# Substitutions in a minibinder against a mitochondrial amino-acid acetyltransferase

The target was the N-acetyltransferase domain of the mitochondrial amino-acid acetyltransferase from Eremothecium gossypii.

Target sequence: AGSAQLPAHKRVNLTKLKGIIEHSFDRNLDMSHYLKRINGKIASIIVIGDYEGIAILTYEGPEKRPFAYLDKFAVLPHLRGSLCISDVIFNLMFKKFGDELVWRSRRENVVNNWYFQRSVGVLDLSIDIGHGPKKDNIFKLFYYGGKKGTQFYDFDRLREYITYVRD

Starting binder sequence: EYTVEVRGRRFTVREYNIEEASPPFLLAAEFFGLSPERERRLFRRWLRRFSKEDLRDALEVAREDGILPEETIEEFERELDAQ

Structure prediction before any mutation:
């Protein structure tokens, strides 16, 4: 058997994807486990340049009413300061998934003001949704939804965001 | 693939819209981080569980993405062809 080396330009490169995520978060990623976890619910993988920034979006929530979720957002450490790549990624995500897009961030993340300015709604994931608060949860949830963000004012839908994203 | 511009800088964008990873994609990812001994053990287990077509496709992903060295790929392809 010969090796037919076809260009991989029409599919994501696993090594480069693993690399940007690991460099951005400064820790190892078990790629096999990660792909198995998001298999069947990948909405999009966005790659900027030669993997200088990426976004992995998934569909989360109830099977019949999923919402778009930003699962991984990574920019090479030396490129983060300008926020150019971040702007490109978020503009594209809002264009493609702007009817209903959710993400989360650590409460103390220095970029949270940047996130807030681009969101329609924000809540603390420690809040009580009927089973007591989760006071040790360290995340905020951010929401963007088309004009007015009508889904954010639906308390049943809000409960779904919290349920599927809190853990 | 297309280009966008932000603050005088141009950026290339690629979007990949896949709902499910194919079996070859998932299989290739399992080679990450393994010693050569464990790579061979894993491949031999797969010879009993997966079709030749899926395994050949997984090896191509591993080659294209640099997950396995070329000599290891050629070794595994020879073993596959011998089946």
């Amino acid at each position: 058997a010969g090796s037919a080396q076809l260009p991989a330009h029409k599919r994501v490169n696993l090594t480069k994807l693993k690399g940007i995520i690991e460099h951005s978060f400064d820790r190892n990623l078990d790629m096999s486990h990660y792909l198995k976890r998001i298999n069947g619910k990948i909405a999009s993988i966005i790659v900027i340049g030669d993997y200088e920034g990426i976004a992995i979006l998934t569909y989360e929530g109830p099977e019949k009413r999923p919402f778009a979720y930003l699962d991984k957002f990574a920019v090479l450490p030396h490129l983060r300061g300008s926020l150019c790549i971040s702007d490109v990624i978020f503009n594209l995500m809002f264009k493609k998934f702007g009817d209903e897009l959710v993400w989360r961030s650590r409460r103390e993340n220095v970029v949270n003001n940047w996130y807030f300015q681009r969101s329609v709604g924000v809540l603390d994931l420690s809040i009580d949704i009927g089973h007591g608060p989760k006071k040790d949860n360290i995340f905020k949830l951010f929401y963007y939804g088309g004009k007015k963000g009508t889904q954010f004012y639906d308390f049943d839908r809000l409960r779904e965001y919290i349920t599927y994203v809190r853990d | 693939e297309y280009t966008v511009e932000v603050r005088g800088r141009r950026f290339t964008v690629r979007e990949y819209n896949i709902e499910e990873a194919s079996p070859p994609f998932l299989l290739a990812a399992e080679f990450f981080g393994l010693s050569p001994e464990r790579e061979r053990r894993l491949f031999r287990r797969w010879l009993r569980r997966f079709s030749k077509e899926d395994l050949r496709d997984a090896l191509e992903v591993a080659r294209e993405d640099g997950i396995l060295p070329e000599e290891t790929i050629e070794e595994f392809e020879r073993e596959l062809d011998a089946q």

Every structure and binding effect described here was predicted by computer, and none was measured.

## Trial 1: F25T

Phe25, in the binder's first helix, lay against the target's Arg11, Val12 and Leu14. In the predictions, F25T appeared to boost binding over the starting design, and the variant became the incumbent.

Thr25 kept only the Leu14 contact, so added contact did not explain the gain. The aromatic ring may have been too bulky for this spot.

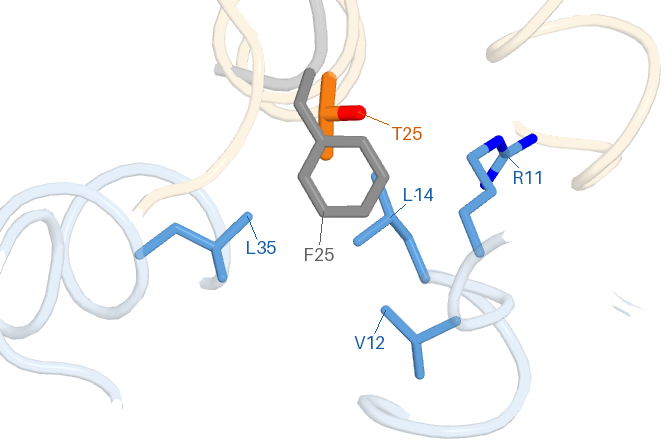
F25T, with the old side chain in gray, the new one in orange, and target Arg11, Val12, Leu14 and Leu35 in blue. Throughout, dashed lines are the polar contacts of just the one model drawn; the text follows the consensus of the predictions, so the two can differ.

## Trial 2: E64D

Glu64, in the binder's third helix, formed a salt bridge with the target's Arg11. In the presence of E64D, predicted binding appeared unaffected, and the incumbent stayed.

Asp64 kept the bridge and also touched target Ala8, suggesting that either acid could reach the arginine. Elsewhere, binder Tyr2 and Val13 replaced Glu15 against target Leu92.

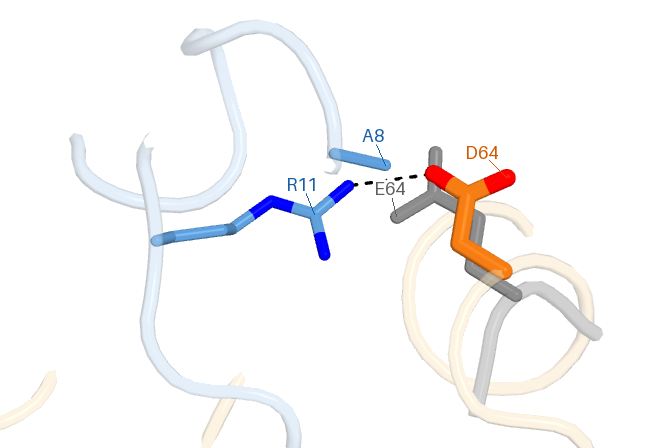
E64D beside target Ala8 and Arg11.

## Trial 3: E20K

The binder's loop residue Glu20 only grazed target Asn39 and Gly40. After E20K, the binder was predicted to hold on about as tightly as the incumbent, which was retained.

Lys20 rested against Gly40, binder Tyr16 gained a hydrogen bond to the backbone of target His9, and the exchange at target Leu92 recurred. Neither side chain formed a salt bridge with the target, which may explain why reversing the charge mattered little.

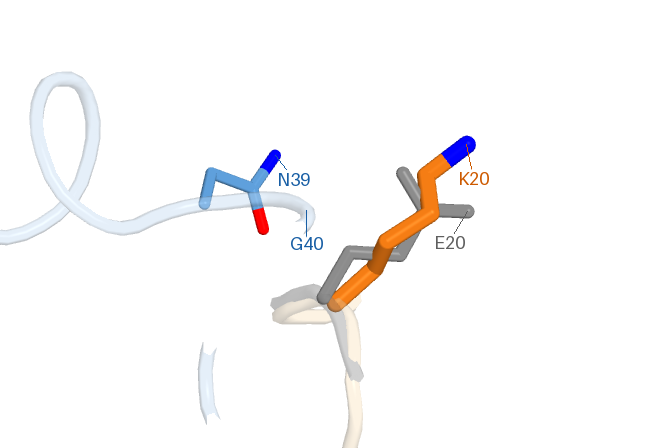
E20K near target Asn39 and Gly40.

## Trial 4: I18Y

Ile18, in the same binder loop, made marginal contact with target Ile42 and Ala43. By the computation, I18Y appeared neutral and was not kept.

Tyr18 merely brushed target Val12, Ile42 and Ile45, so the larger ring apparently found no snug pocket. Target Leu92 changed partners as before.

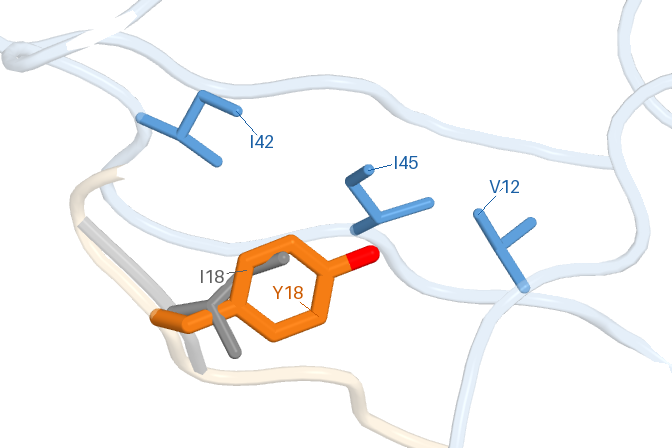
I18Y with target Val12, Ile42 and Ile45.

## Trial 5: R14K

Arg14, in the binder's second strand, touched target His9, hydrogen-bonded to the backbone of Gly49 and paired backbone to backbone with Val47. With R14K present, modelled binding appeared unchanged, and the incumbent stood.

Lys14 retained only the Val47 bond, and the shift at target Leu92 appeared again. The arginine's side-chain contacts were probably dispensable.

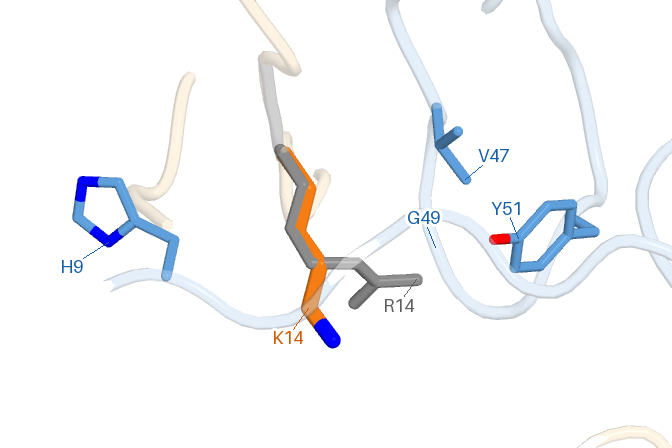
R14K among target His9, Val47, Gly49 and Tyr51.

## Trial 6: R14M

R14M removed the charge from the same binder arginine, the partner of target His9, Val47 and Gly49. Afterward, the binder's expected grip was about the same as the incumbent's, so Arg14 remained.

Met14 preserved the His9 contact and the Val47 bond but lost the Gly49 bond, with the same shift at target Leu92. The backbone pairing, shared by arginine, lysine and methionine, seemed to matter more than charge.

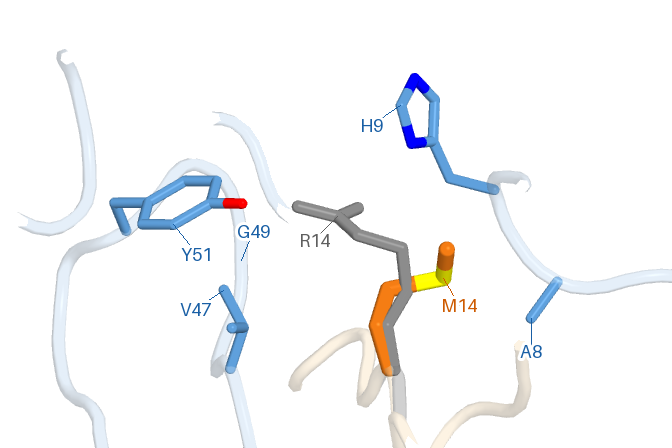
R14M with target Ala8, His9, Val47, Gly49 and Tyr51.

## Trial 7: A21L

The binder's loop residue Ala21 met the target only through a backbone hydrogen bond to Asn39. According to the predictions, A21L strengthened binding, and it joined F25T in the incumbent.

Leu21 kept that bond and settled against target Leu35 and Ile42. The longer side chain likely covered a hydrophobic patch beyond alanine's reach, shielding it from water.

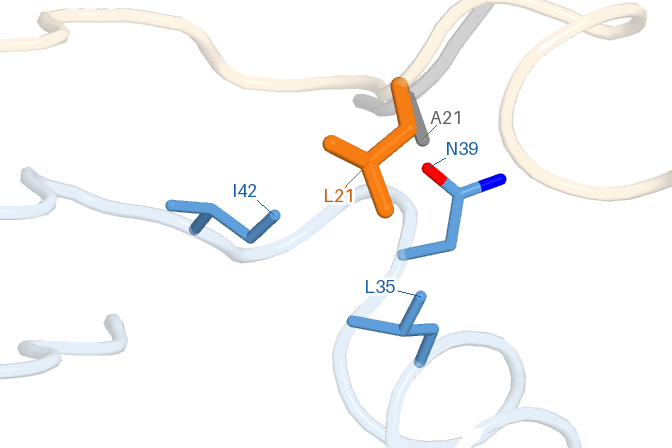
A21L next to target Leu35, Asn39 and Ile42.

## Trial 8: E1G

Glu1, at the binder's amino terminus, had no lasting contact with the target. In the presence of E1G, computed binding appeared enhanced, and the substitution was carried forward.

Gly1 had no stable partner either, so the contacts did not explain the result. Removing charge or bulk from the terminus may have helped indirectly.

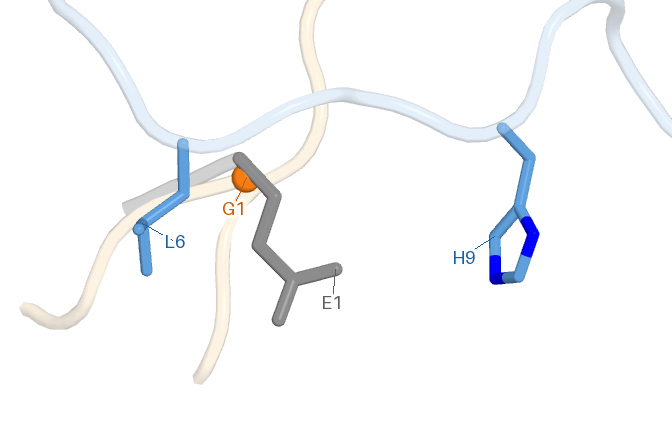
E1G, shown with target Leu6 and His9.

## Trial 9: G1W

G1W put the largest side chain in place of binder Gly1, which made no persistent target contact. After this change, the binder was predicted to hold on more loosely than the incumbent, and glycine stayed.

Trp1 also failed to settle on the target. Since glycine outranked both glutamate and tryptophan, small size or flexibility may have been preferred, though no contact showed why.

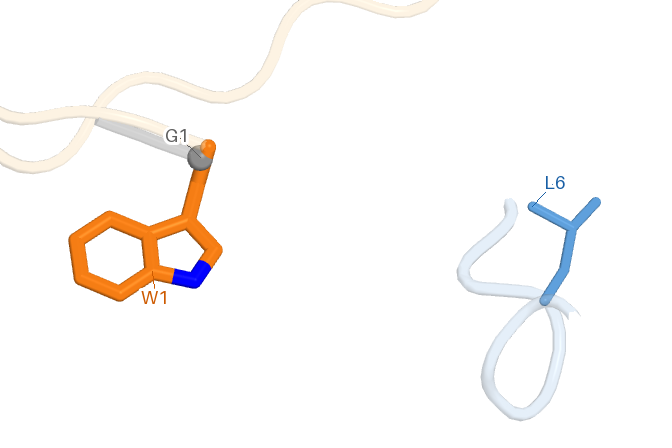
G1W, shown with target Leu6.

## Trial 10: R14M

R14M was tried again, now in a binder carrying F25T+A21L+E1G, where Arg14 touched target His9 and paired with the Val47 backbone. In the modelling, it appeared neutral and was set aside.

Met14 kept only the backbone bond, again suggesting that this side chain contributed little. Binder Glu15 stopped packing against target Leu92 and Lys96, while binder Tyr2 and Val13 reached Leu92.

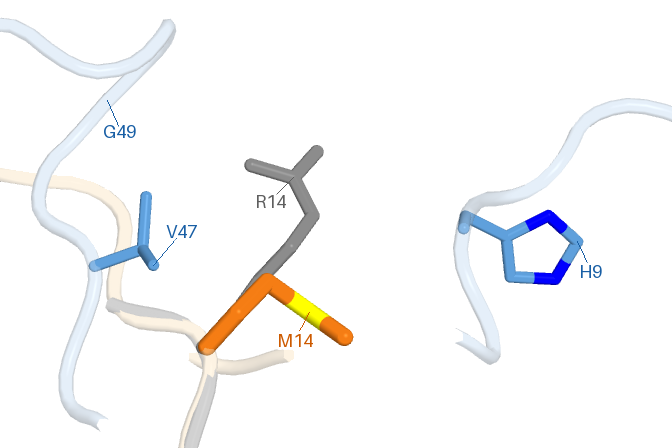
R14M beside target His9, Val47 and Gly49.

## Trial 11: E19F

The binder's loop residue Glu19 leaned on target Gly40 and made backbone-to-backbone hydrogen bonds with Gly40 and Ile42. With E19F in place, predicted binding appeared unaffected, and the incumbent was kept.

Phe19 preserved these interactions and added packing and a backbone bond with target Lys41, while binder Glu30 gained packing against target Lys36. This position probably worked mainly through its backbone.

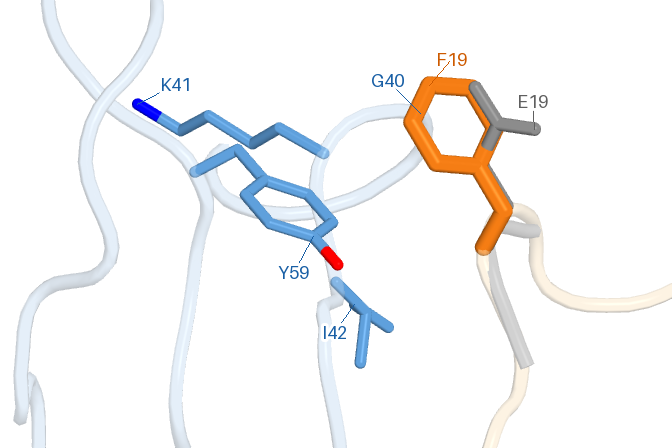
E19F with target Gly40, Lys41, Ile42 and Tyr59.

## Trial 12: V61L

Val61, in the binder's third helix, sat against target Arg11. After V61L, the modelled binder held on about as tightly as the incumbent, so valine remained.

Leu61 reached target Leu14 as well as Arg11, while binder Glu15 lost its packing against target Lys96. The new hydrophobic contact may have been too small to matter, or offset by that loss.

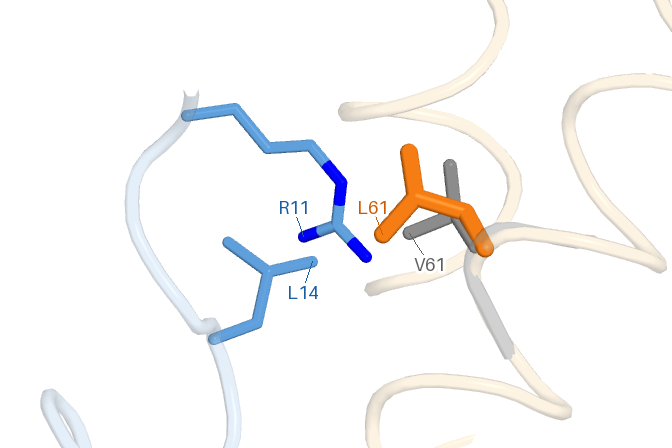
V61L near target Arg11 and Leu14.

## Trial 13: D65L

Asp65, in the same binder helix, formed a salt bridge with target Arg11, touched and hydrogen-bonded to Asn13, and bonded to the backbone of Leu14. Its own backbone bonded to target Thr15. In the predictions, D65L appeared to compromise binding severely, and it was rejected.

Leu65 lay against Asn13 and Leu14 and kept the Thr15 bond, but the salt bridge and other hydrogen bonds vanished. Binder Arg14, Asn17 and Thr25 also lost their respective contacts with target His9, Lys96 and Leu14. The carboxylate probably anchored a polar network that leucine, despite its similar size, could not support.

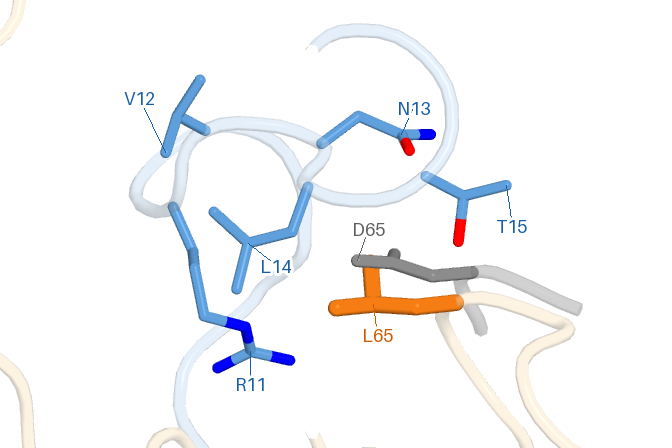
D65L among target Arg11, Val12, Asn13, Leu14 and Thr15.

## Trial 14: R7K

The binder's loop residue Arg7 hydrogen-bonded to the backbone of target Ser82, touched Cys84 and formed a salt bridge with Asp87. In the presence of R7K, computed binding appeared unaltered, and the incumbent stood.

Lys7 retained only the Cys84 contact. The lost polar interactions may have been worth little, as often happens where water competes for the same groups.

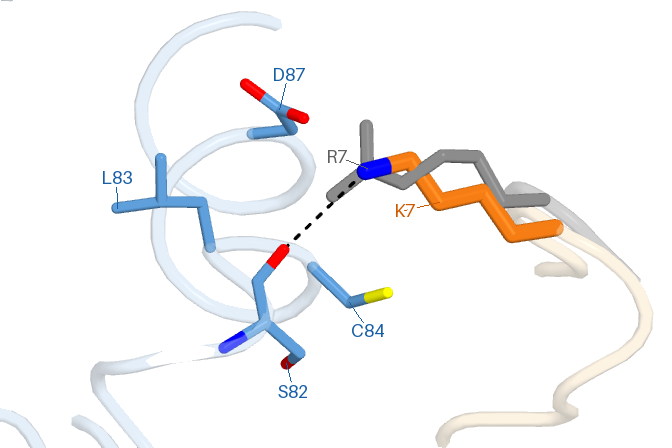
R7K with target Ser82, Leu83, Cys84 and Asp87.

## Trial 15: V61I

V61I added a carbon to binder Val61, the neighbor of target Arg11. Afterward, the binder was expected to hold on about as firmly as the incumbent, and the change was not adopted.

Ile61 likewise touched only Arg11. Valine, leucine and isoleucine all seemed to supply enough nonpolar surface here.

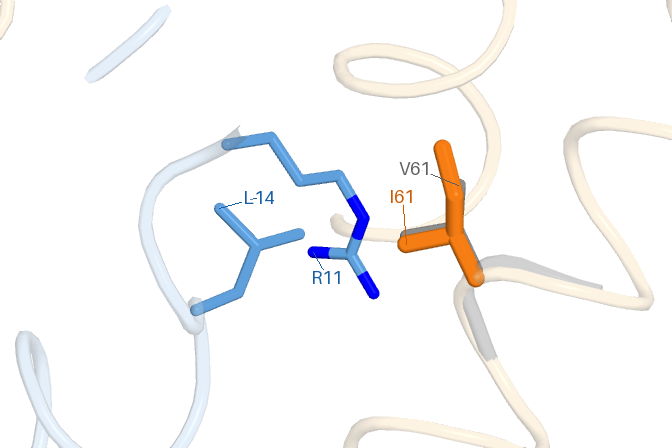
V61I beside target Arg11 and Leu14.

## Trial 16: G66N

Gly66, in the loop after the binder's third helix, scarcely reached target Thr15. By the computation, G66N appeared neutral, and glycine was retained.

Asn66 also only skimmed Thr15, probably sitting too far out to contribute. Binder Val13 gained contact with target Leu92, while binder Glu15 lost its packing against Leu92 and Lys96.

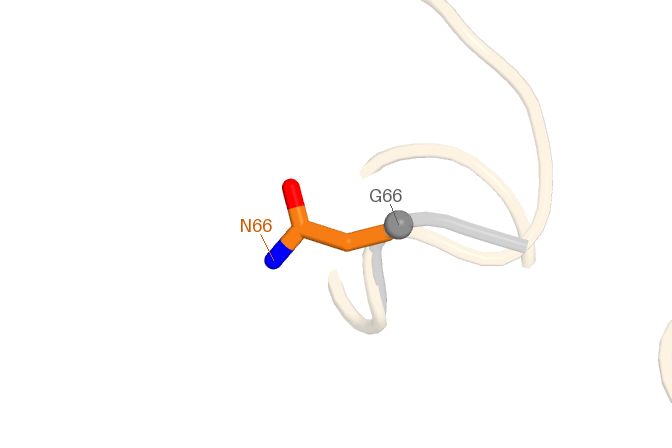
G66N, with no target residue close enough to be drawn.

## Trial 17: Y16S

Tyr16, in the binder's second strand, lay across target Arg11, Val12, Ile45 and Val47 and paired with the Ile45 backbone. With Y16S present, predicted binding appeared diminished, and the incumbent stayed.

Ser16 kept the backbone bond but none of the packing, and binder Arg14 lost contact with target His9. Strand pairing alone apparently could not replace the surface covered by the ring.

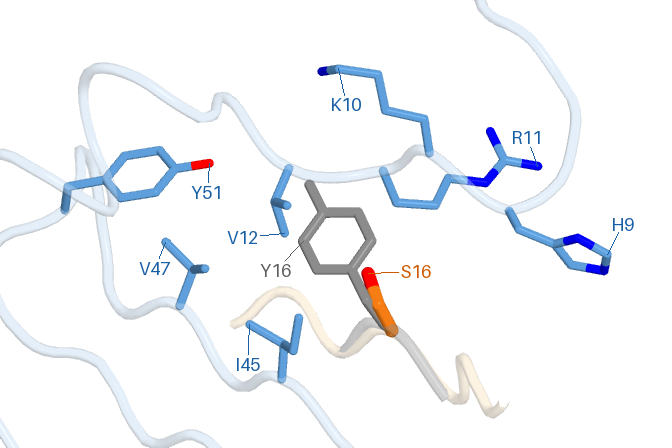
Y16S with nearby target residues, including Arg11, Val12, Ile45 and Val47.

## The final design

The best design carried E1G+A21L+F25T and ranked far above the start in predicted binding, with a confidently modelled interface.

Final binder sequence: GYTVEVRGRRFTVREYNIEELSPPTLLAAEFFGLSPERERRLFRRWLRRFSKEDLRDALEVAREDGILPEETIEEFERELDAQ

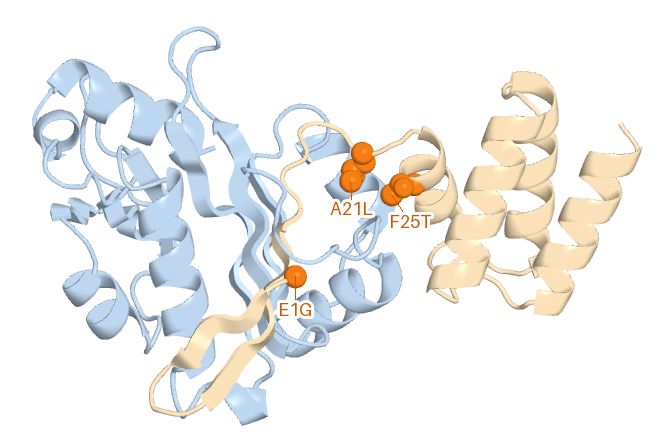
The whole final complex, with the target in pale blue, the binder in pale orange and the E1G+A21L+F25T sites as orange spheres.

## What this target wants from a binder

The predictions favored aspartate at binder position 65, engaging target Arg11, Asn13 and the Leu14 backbone, and tyrosine at 16, covering target Arg11, Val12, Ile45 and Val47. They also preferred a hydrophobic leucine at 21 against target Leu35 and Ile42, a compact threonine at 25 and, for unclear reasons, glycine at 1.

Backbone hydrogen bonds from binder positions 12, 14, 16 and 19 aligned the two proteins. Binder Val4, Val6 and Phe11 formed a hydrophobic cluster around target Val88, and binder Phe32 met target Leu14, Thr15, Lys18 and Met31, although these four binder residues went untested.

The predictions argued against trading the position 65 carboxylate for leucine, shrinking Tyr16 to serine, or placing a bulky aromatic at 1 or 25. The substitutions tried at binder positions 7, 14, 18, 19, 20, 61, 64 and 66 were tolerated but brought no predicted gain, even when they added contacts.